Side-chain replacements in a minibinder against an Rrf2 family regulator

The target is an Rrf2 family transcriptional regulator from Bacteroidota.

Target sequence: MFSKTFGYALRAATHVAIHGKDGKKVGLQELSQSLDIPHHFLGKIMQDLVRHGILDSIKGPSGGFYANNATDGTPVLDILKITDGSLIFSQCALGIKRCNAANPCPLHNDFAVCRDGMLQALSEKTIGMLAAQVESGDAYLAR

Starting binder sequence: SRFDELMMKAMRMVPEGKVTREAIEELKQEFREAAKKEEDPNNKFLFSIFAAGLLSPFLLPRINQ

Backbone model:
Amino acid sequence: MFSKTFGYALRAATHVAIHGKDGKKVGLQELSQSLDIPHHFLGKIMQDLVRHGILDSIKGPSGGFYANNATDGTPVLDILKITDGSLIFSQCALGIKRCNAANPCPLHNDFAVCRDGMLQALSEKTIGMLAAQVESGDAYLAR
Amino acid sequence: SRFDELMMKAMRMVPEGKVTREAIEELKQEFREAAKKEEDPNNKFLFSIFAAGLLSPFLLPRINQ
């Protein structure tokens, strides 16, 4: 339903929102080890998040990734757009791949009614809200 | 995957006319239990955030429809 890249990016952004604030920075190696994400794959994800203004970075041995003023208010939907592209504009934004207008399943038209509700929920849920859920113990970034 | 199965269950509640506040809470509990057993960190996170805050906004507008 959602890509592996989306899961990595969402967990990485949330981790930095928690630990990369108040002058603290999170290094790529720490992030890779803490979240169990392959280091080379994570590097590309983090550069994409920085390019889109979701996080900031500082180069060098004492550098790393950190939250900016936009981080906590970033919708989950924005992360999905970065990782999965225009897939969210298809009728099956939840990844029901065999279901389309040319080959409709029994749920195809009924699910189109739910799609806008899901997109709205993803647009209203923010990285800051996910960070709060992790800090309260209601969500798990790693095992 | 188990996540895809539970999401299909959630989506089927709408056309089957089964969206109630009680059914949403039961589904949230299924997502929570699945998160506890899940070994893949991406799926574990997705289960937990859906249970905590995404299932309700997705389903509540469909109660009694």

All structures and changes in binding described here are computed, not measured.

The first mutant is M8L+L46F+F50Y. In the starting binder, which serves as the baseline, Met8 of helix 1 has no steady target contact, while in helix 3 Leu46 touches target Phe2 and Phe50 touches target Phe2 and Met118. Predicted affinity falls. Leu8 reaches target Phe111 and Phe46 adds target Phe6, Gly7 and Leu10, but Tyr50 loses Met118 and the binder's hold on target Met1 slips. A hydroxyl at position 50 may suit its nonpolar surroundings poorly.

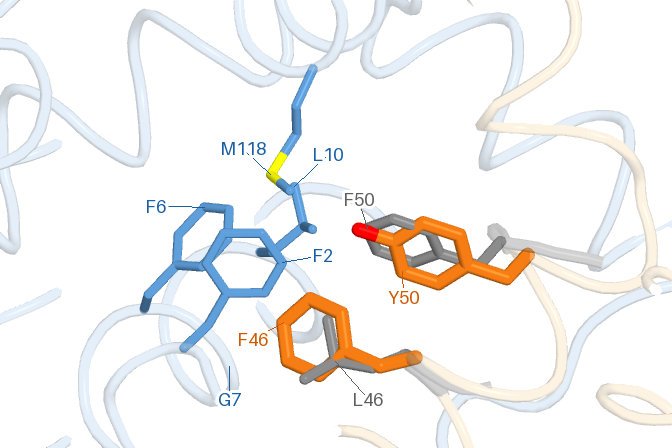
L46F and F50Y near target Phe2, Phe6 and Met118, with old side chains gray, new ones orange and target residues blue. In every panel, a dashed line is a polar contact in that particular model; the text goes by what most predictions agree on, which may be fewer bonds.

In F3M+M11A+R12V+E39D, helix 1 residues Phe3 and Met11 start against target Phe2 and Phe111, respectively. Arg12 has no steady partner, and loop residue Glu39 grazes target Arg143. The result is a large fall in predicted affinity. Val12 picks up Phe111, but Met3 makes no lasting contact and Ala11 only brushes target Cys114, suggesting that helix 1 needs its bulky nonpolar groups.

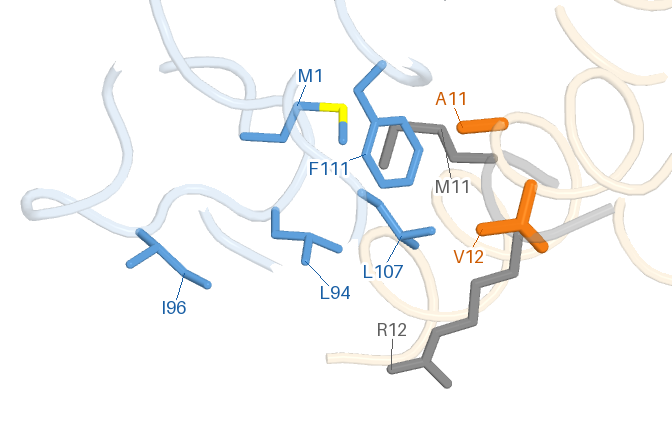
M11A and R12V near target Met1, Leu107 and Phe111.

P15L+I49L+F58Q alters Pro15 in helix 1, which rests on target Asp110, Ile49 in helix 3, on target Leu130, and Phe58 in helix 4, on target Cys114, Gly117 and Met118. Predicted affinity falls steeply, and no reliable binding arrangement emerges. One plausible cause is that polar glutamine cannot cover this helical surface as a ring does.

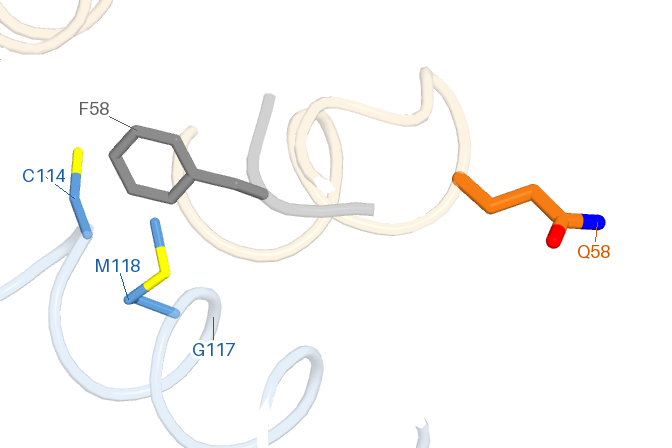
F58Q beside target Cys114, Gly117 and Met118.

A35L+P41N+F50Y combines the Phe50 replacement with changes to Ala35 of helix 2, which touches target Tyr140, and Pro41 of helix 3, which skims target Arg11, Leu141 and Ala142. Predicted affinity drops sharply, and the binder cannot be placed with confidence. Crowding by Leu35, loss of proline's rigidity or the Tyr50 hydroxyl could each contribute.

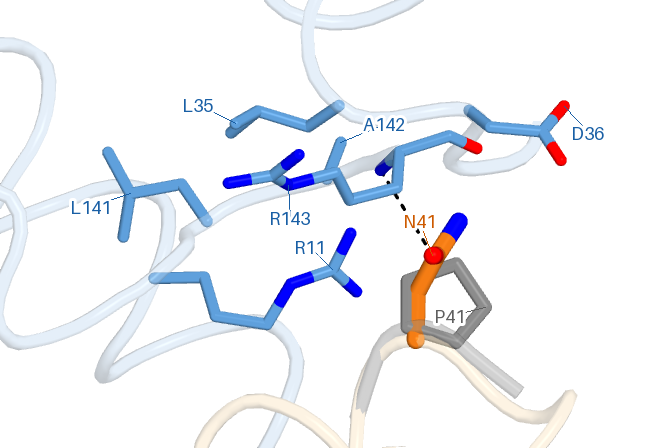
P41N near target Arg11, Leu141 and Ala142.

F58N+R62N is confined to helix 4, where Phe58 covers the target's Cys114 patch and Arg62 lies against target Val113, hydrogen bonding to its backbone. A large fall in predicted affinity follows. Asn58 only grazes target Gln120 and Glu124, Asn62 finds no steady partner, and binder Leu54 loses target Leu122. Short polar groups seem unable to anchor this helix.

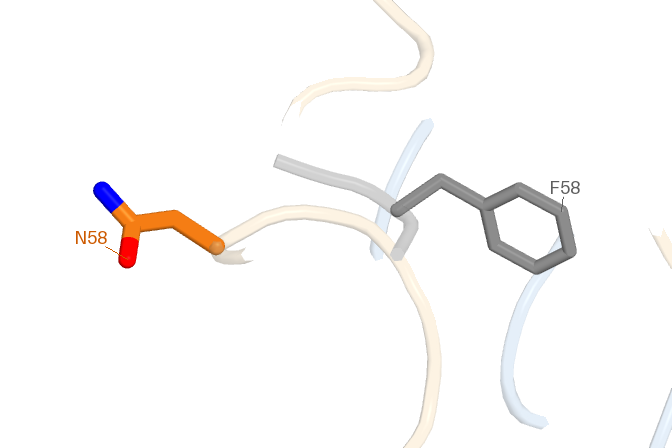
The F58N replacement in the binder.

N42Y+G53R replaces loop residue Gly53, marginally in touch with target Lys125 and Gln133, and Asn42 of helix 3. The asparagine sits against target Gly7 and Tyr8 and hydrogen bonds to target Arg11 and the Lys4 backbone. Predicted affinity falls a long way, leaving no dependable model of the complex. Tyrosine may be too large for this polar site, and arginine may strain the loop or repel Lys125.

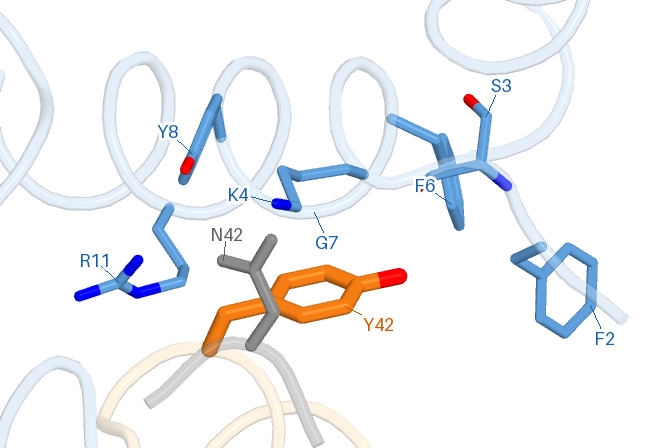
N42Y among target Lys4, Gly7, Tyr8 and Arg11.

P41Y+F58Y puts tyrosine in place of the lightly engaged Pro41 and of Phe58, the ring over target Cys114, Gly117 and Met118. Here predicted affinity falls. Tyr58 keeps those partners and Tyr41 rests on target Ala142, but binder Arg62 lets go of target Val113 and binder Phe45 of target Ala139. These losses may outweigh the new contacts that helix 1 makes.

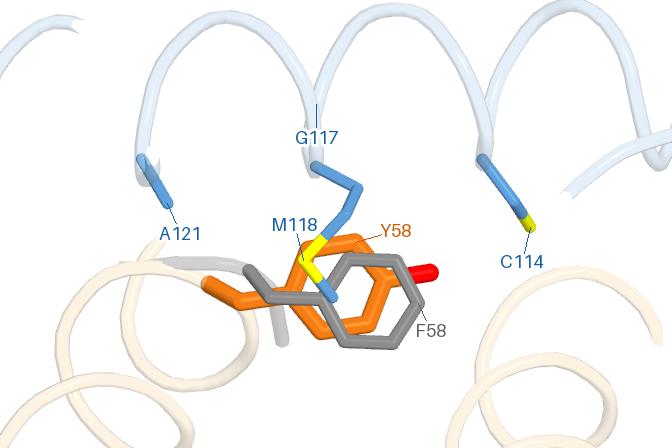
F58Y beside target Cys114, Gly117, Met118 and Ala121.

E39D+F58Y+R62F repeats the Phe58 replacement, now with changes to Glu39, at the fringe of target Arg143, and Arg62, on target Val113. Predicted affinity rises, and this mutant becomes the baseline. Asp39 forms a backbone hydrogen bond with Arg143, Tyr58 keeps the same patch, and Phe62 lies on Val113 without arginine's hydrogen bond. A ring plausibly suits the nonpolar valine, although the gain cannot be assigned to one replacement.

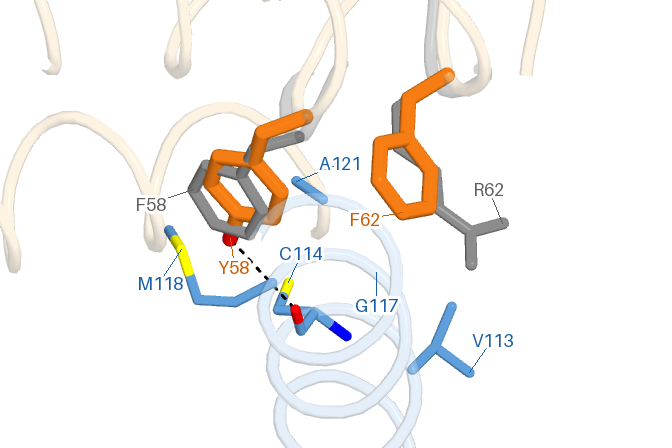
F58Y and R62F along target Val113, Cys114, Gly117 and Met118.

F50Y+A52V changes two helix 3 residues, Phe50 against target Phe2 and Met118, and Ala52 against target Gln133. Predicted affinity falls heavily, with no trustworthy placement of the binder. The added hydroxyl and the branched valine may together overfill a close fit.

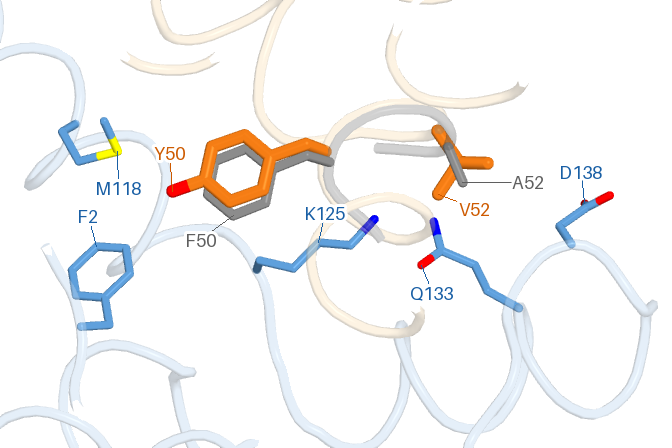
F50Y and A52V with target Phe2, Met118, Gln133 and Asp138.

In F3Q+S48L+F62W, the outgoing Phe3 and Phe62 touch target Phe2 and Val113, respectively. Ser48 of helix 3 nestles against target Ala139 and Tyr140 and hydrogen bonds to the Tyr140 backbone. The fall in predicted affinity is large, and the binding mode becomes uncertain. Leucine is bulkier than serine and has no hydroxyl, a likely problem so near the target's main chain.

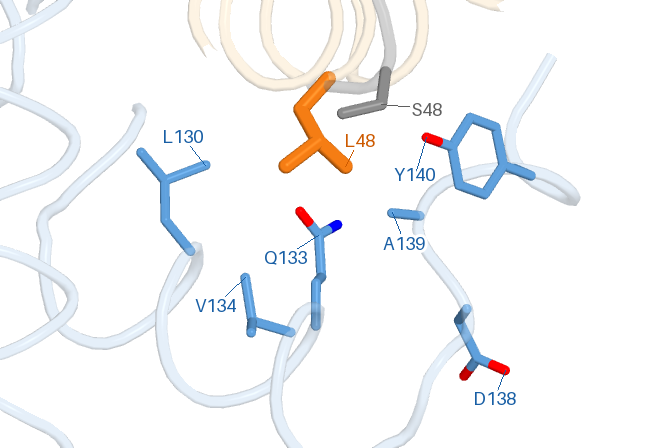
S48L near target Leu130, Ala139 and Tyr140.

L46F+F50Q+L54E+Y58F involves Leu46 and Phe50, both on target Phe2, Tyr58 on the target's Cys114 patch, and Leu54 of helix 4 on target Ala121, Leu122 and Lys125. Predicted affinity plunges, and no convincing complex forms in the model. Since phenylalanine at 58 was accommodated in the starting design, suspicion falls more on Gln50 and Glu54, which bring polar groups to largely nonpolar sites.

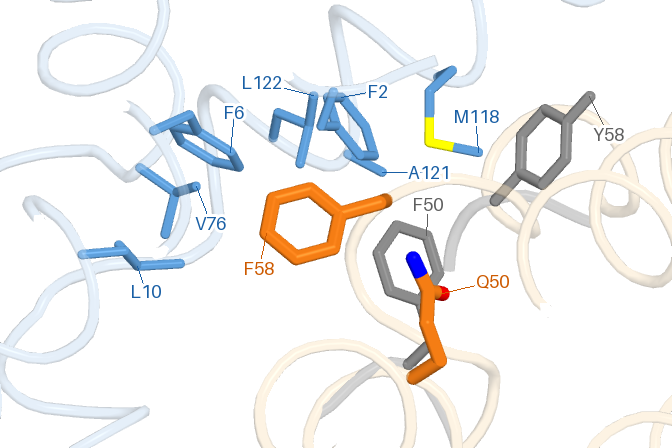
Y58F and F50Q with target Phe2, Met118, Ala121 and Leu122.

D4E+R12K+K44T+F50Y again replaces Phe50. Of the other residues, Asp4 in helix 1 hydrogen bonds to the backbone of target Met1, Arg12 brushes target Leu107 and Phe111, and Lys44 in helix 3 lies along target Tyr140. Predicted affinity is much lower, and the binder's position is unresolved. Tyr50 is a recurring suspect, but threonine may also be too short to cover Tyr140.

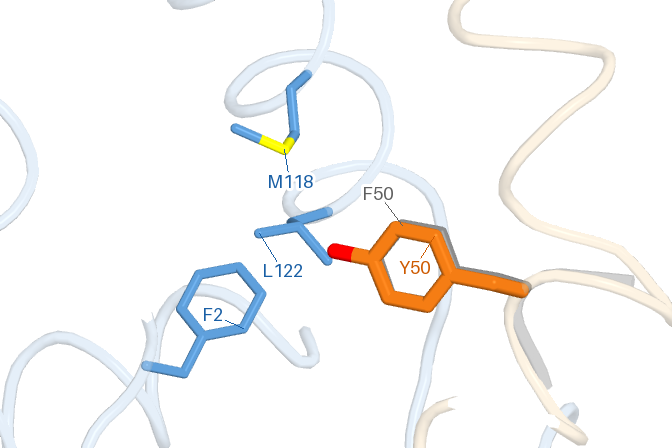
F50Y beside target Phe2, Met118 and Leu122.

P15I+L46F replaces Pro15, on target Asp110, and Leu46, on target Phe2. Predicted affinity rises, so both replacements join the baseline. Ile15 extends to target Cys114, and Phe46 reaches target Phe6 and Gly7 while keeping Phe2. Fuller nonpolar packing probably offsets binder Phe45's loss of target Leu130 and Tyr140. The earlier falls in mutants containing Phe46 may therefore owe more to their other replacements.

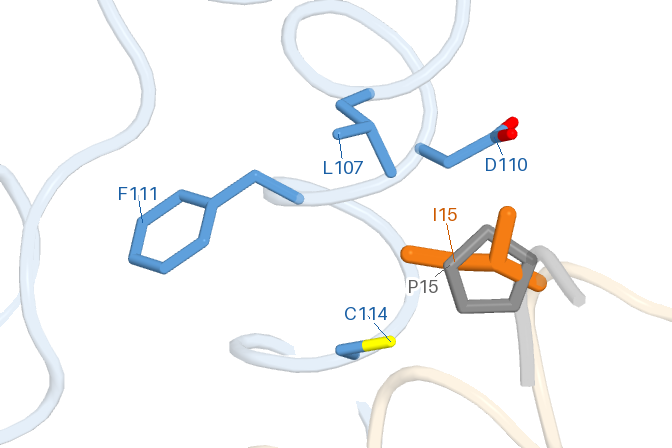
P15I near target Asp110, Phe111 and Cys114.

V14I+F45H+I49L+F50W changes Val14 in helix 1, which touches target Cys114, and three helix 3 residues. Phe45 meets target Leu10, Arg11 and Leu141, Ile49 meets target Leu130, and Phe50 meets target Phe2 and Met118. Predicted affinity falls sharply as the binder shifts position. Ile14, Leu49 and Trp50 keep their partners, while His45 trades Leu10 and Leu141 for Leu130 and Tyr140, hydrogen bonding to the latter's backbone. That bond may be poor compensation for phenylalanine's fit against the leucines.

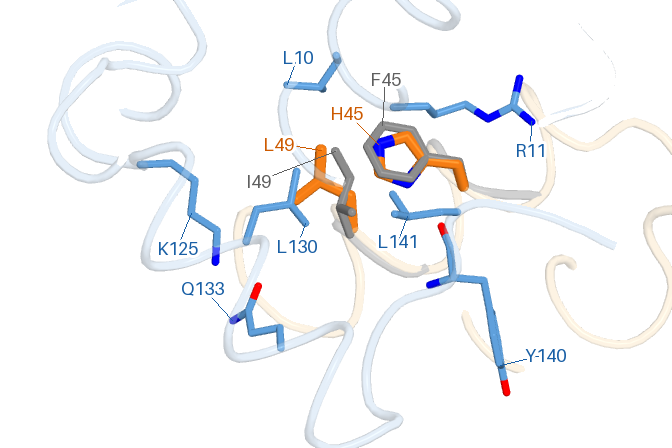
F45H and I49L among target Leu10, Arg11, Leu130, Tyr140 and Leu141.

Q29E+F31M replaces two helix 2 residues, neither in steady contact with the target. Predicted affinity is essentially unchanged, and the baseline stands. The new side chains also stay off the interface, which probably explains the indifference, though binder Met11 loses target Phe111.

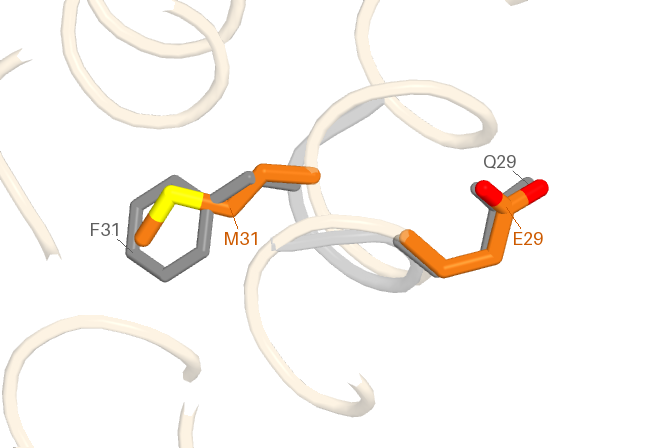
The Q29E and F31M replacements in the binder.

In D4G+F62W, Asp4 by now only skims target Met1 and Gly95, while Phe62 rests on target Val113. Predicted affinity drops steeply. Gly4 has no steady contact, Trp62 stays on Val113, and binder Tyr58 gains a hydrogen bond to the backbone of target Cys114. The contacts do not explain so large a fall, though glycine may destabilize helix 1.

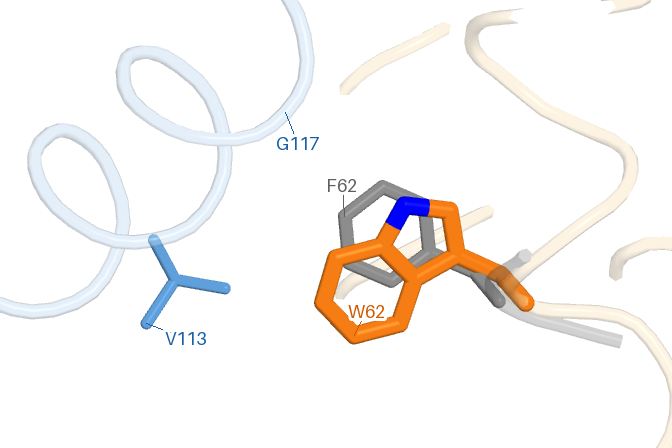
F62W beside target Val113 and Gly117.

I15V+P41L+K44T+F50Y shortens Ile15, on target Asp110 and Cys114, and Lys44, on target Tyr140 and Arg143. It also replaces Pro41, loosely near target Arg11 and Leu141, and Phe50, on target Phe2 and Met118. There is a large fall in predicted affinity, with no credible bound arrangement. Reduced coverage at 15 and 44 may compound the apparent difficulty with Tyr50.

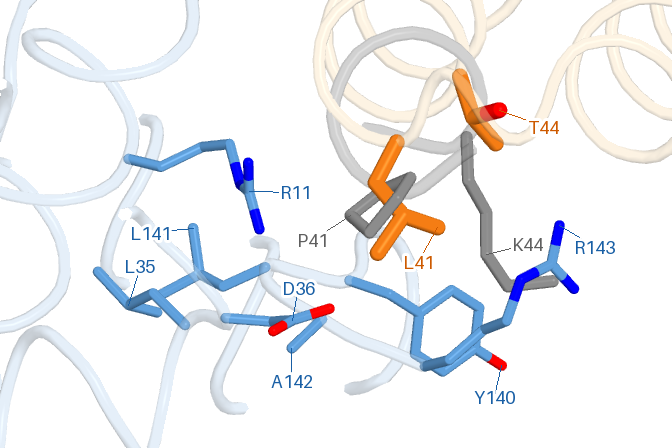
P41L and K44T near target Arg11, Tyr140, Leu141 and Arg143.

D4Y+N42M+A52V replaces the weakly engaged Asp4, Asn42 with its hydrogen bonds to target Lys4 and Arg11, and Ala52, which touches target Asp138 and makes a backbone hydrogen bond with target Gln133. Predicted affinity falls. Tyr4 settles on target Met1, Met42 on target Lys4, Gly7 and Tyr8, and Val52 on Gln133 and Asp138, but the hydrogen bonds at 42 and 52 disappear. Nonpolar packing seems an inadequate substitute for them.

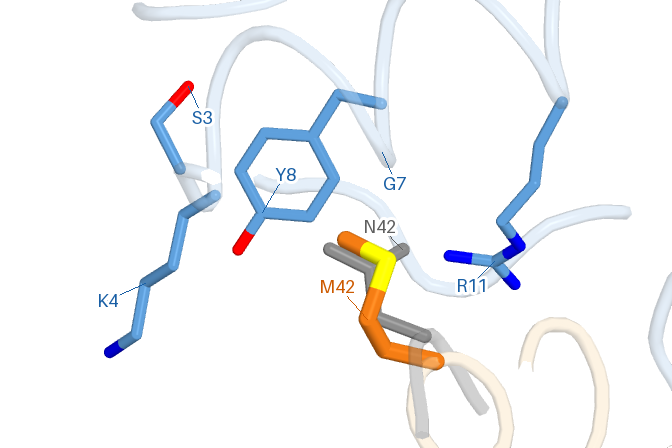
N42M among target Lys4, Gly7, Tyr8 and Arg11.

F31M+N43D+F47L+P57D changes Phe31 in helix 2 and Asn43 and Phe47 in helix 3, none with a steady target contact, along with Pro57 in helix 4, which grazes target Ala121. Predicted affinity rises, and the mutant becomes the baseline. Asp57 forms a salt bridge with target Lys125, while the other new residues remain off the interface. Binder Asp4 and Met11 now pack against target Met1, and binder Ala35 against target Tyr140. The charge pair is the most direct explanation, although it is not tested alone.

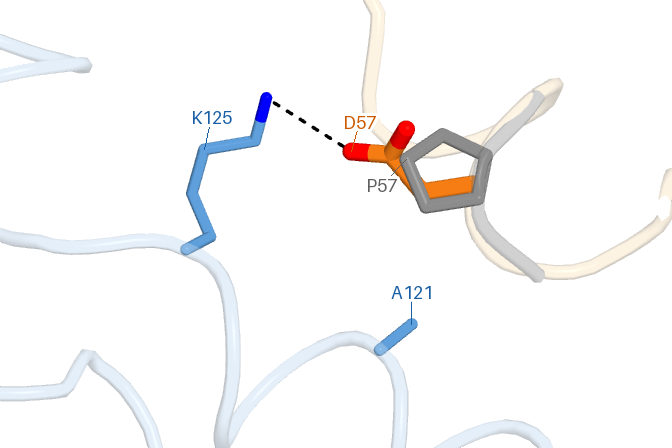
P57D beside target Ala121 and Lys125.

This mutant is the best design overall, with a confidently modelled interface and predicted affinity far above the start. It carries P15I+F31M+E39D+N43D+L46F+F47L+P57D+F58Y+R62F.

Final binder sequence: SRFDELMMKAMRMVIEGKVTREAIEELKQEMREAAKKEDDPNDKFFLSIFAAGLLSDYLLPFINQ

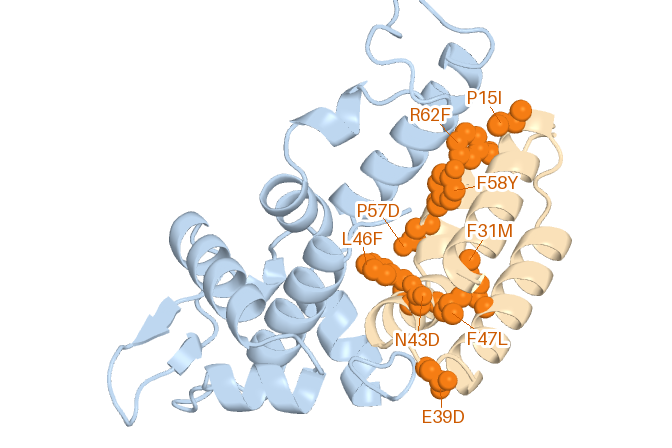
The final complex, with the target pale blue, the binder pale orange and side chains that differ from the start as orange spheres.

The predictions favor broad nonpolar coverage of this target, though most preferences are inferred from combined replacements. Binder helix 3 carries much of it, with phenylalanine at 45 against target Leu10, Arg11 and Leu141, phenylalanines at 46 and 50 around target Phe2, and isoleucine at 49 on target Leu130. Along the target helix from Asp110 to Leu122, the favored binder residues are nonpolar Met11, Val14, Ile15 and Leu54 and aromatic Tyr58 and Phe62. Binder Phe3 adds cover at the target's N terminus.

Polar groups are favored where they have specific partners: asparagine at 42 for target Arg11 and the Lys4 backbone, serine at 48 for the target's Tyr140 backbone, and aspartate at 57 for target Lys125. The predictions argue against short polar residues at 58 and 62, acidic ones at 54, and bulky ones at 42 or 48. Every mutant that replaces Phe50 or Pro41, enlarges Ala52, shortens Lys44 or puts tryptophan at 62 also has lower predicted affinity, so these changes are best avoided, even though none is tested in isolation.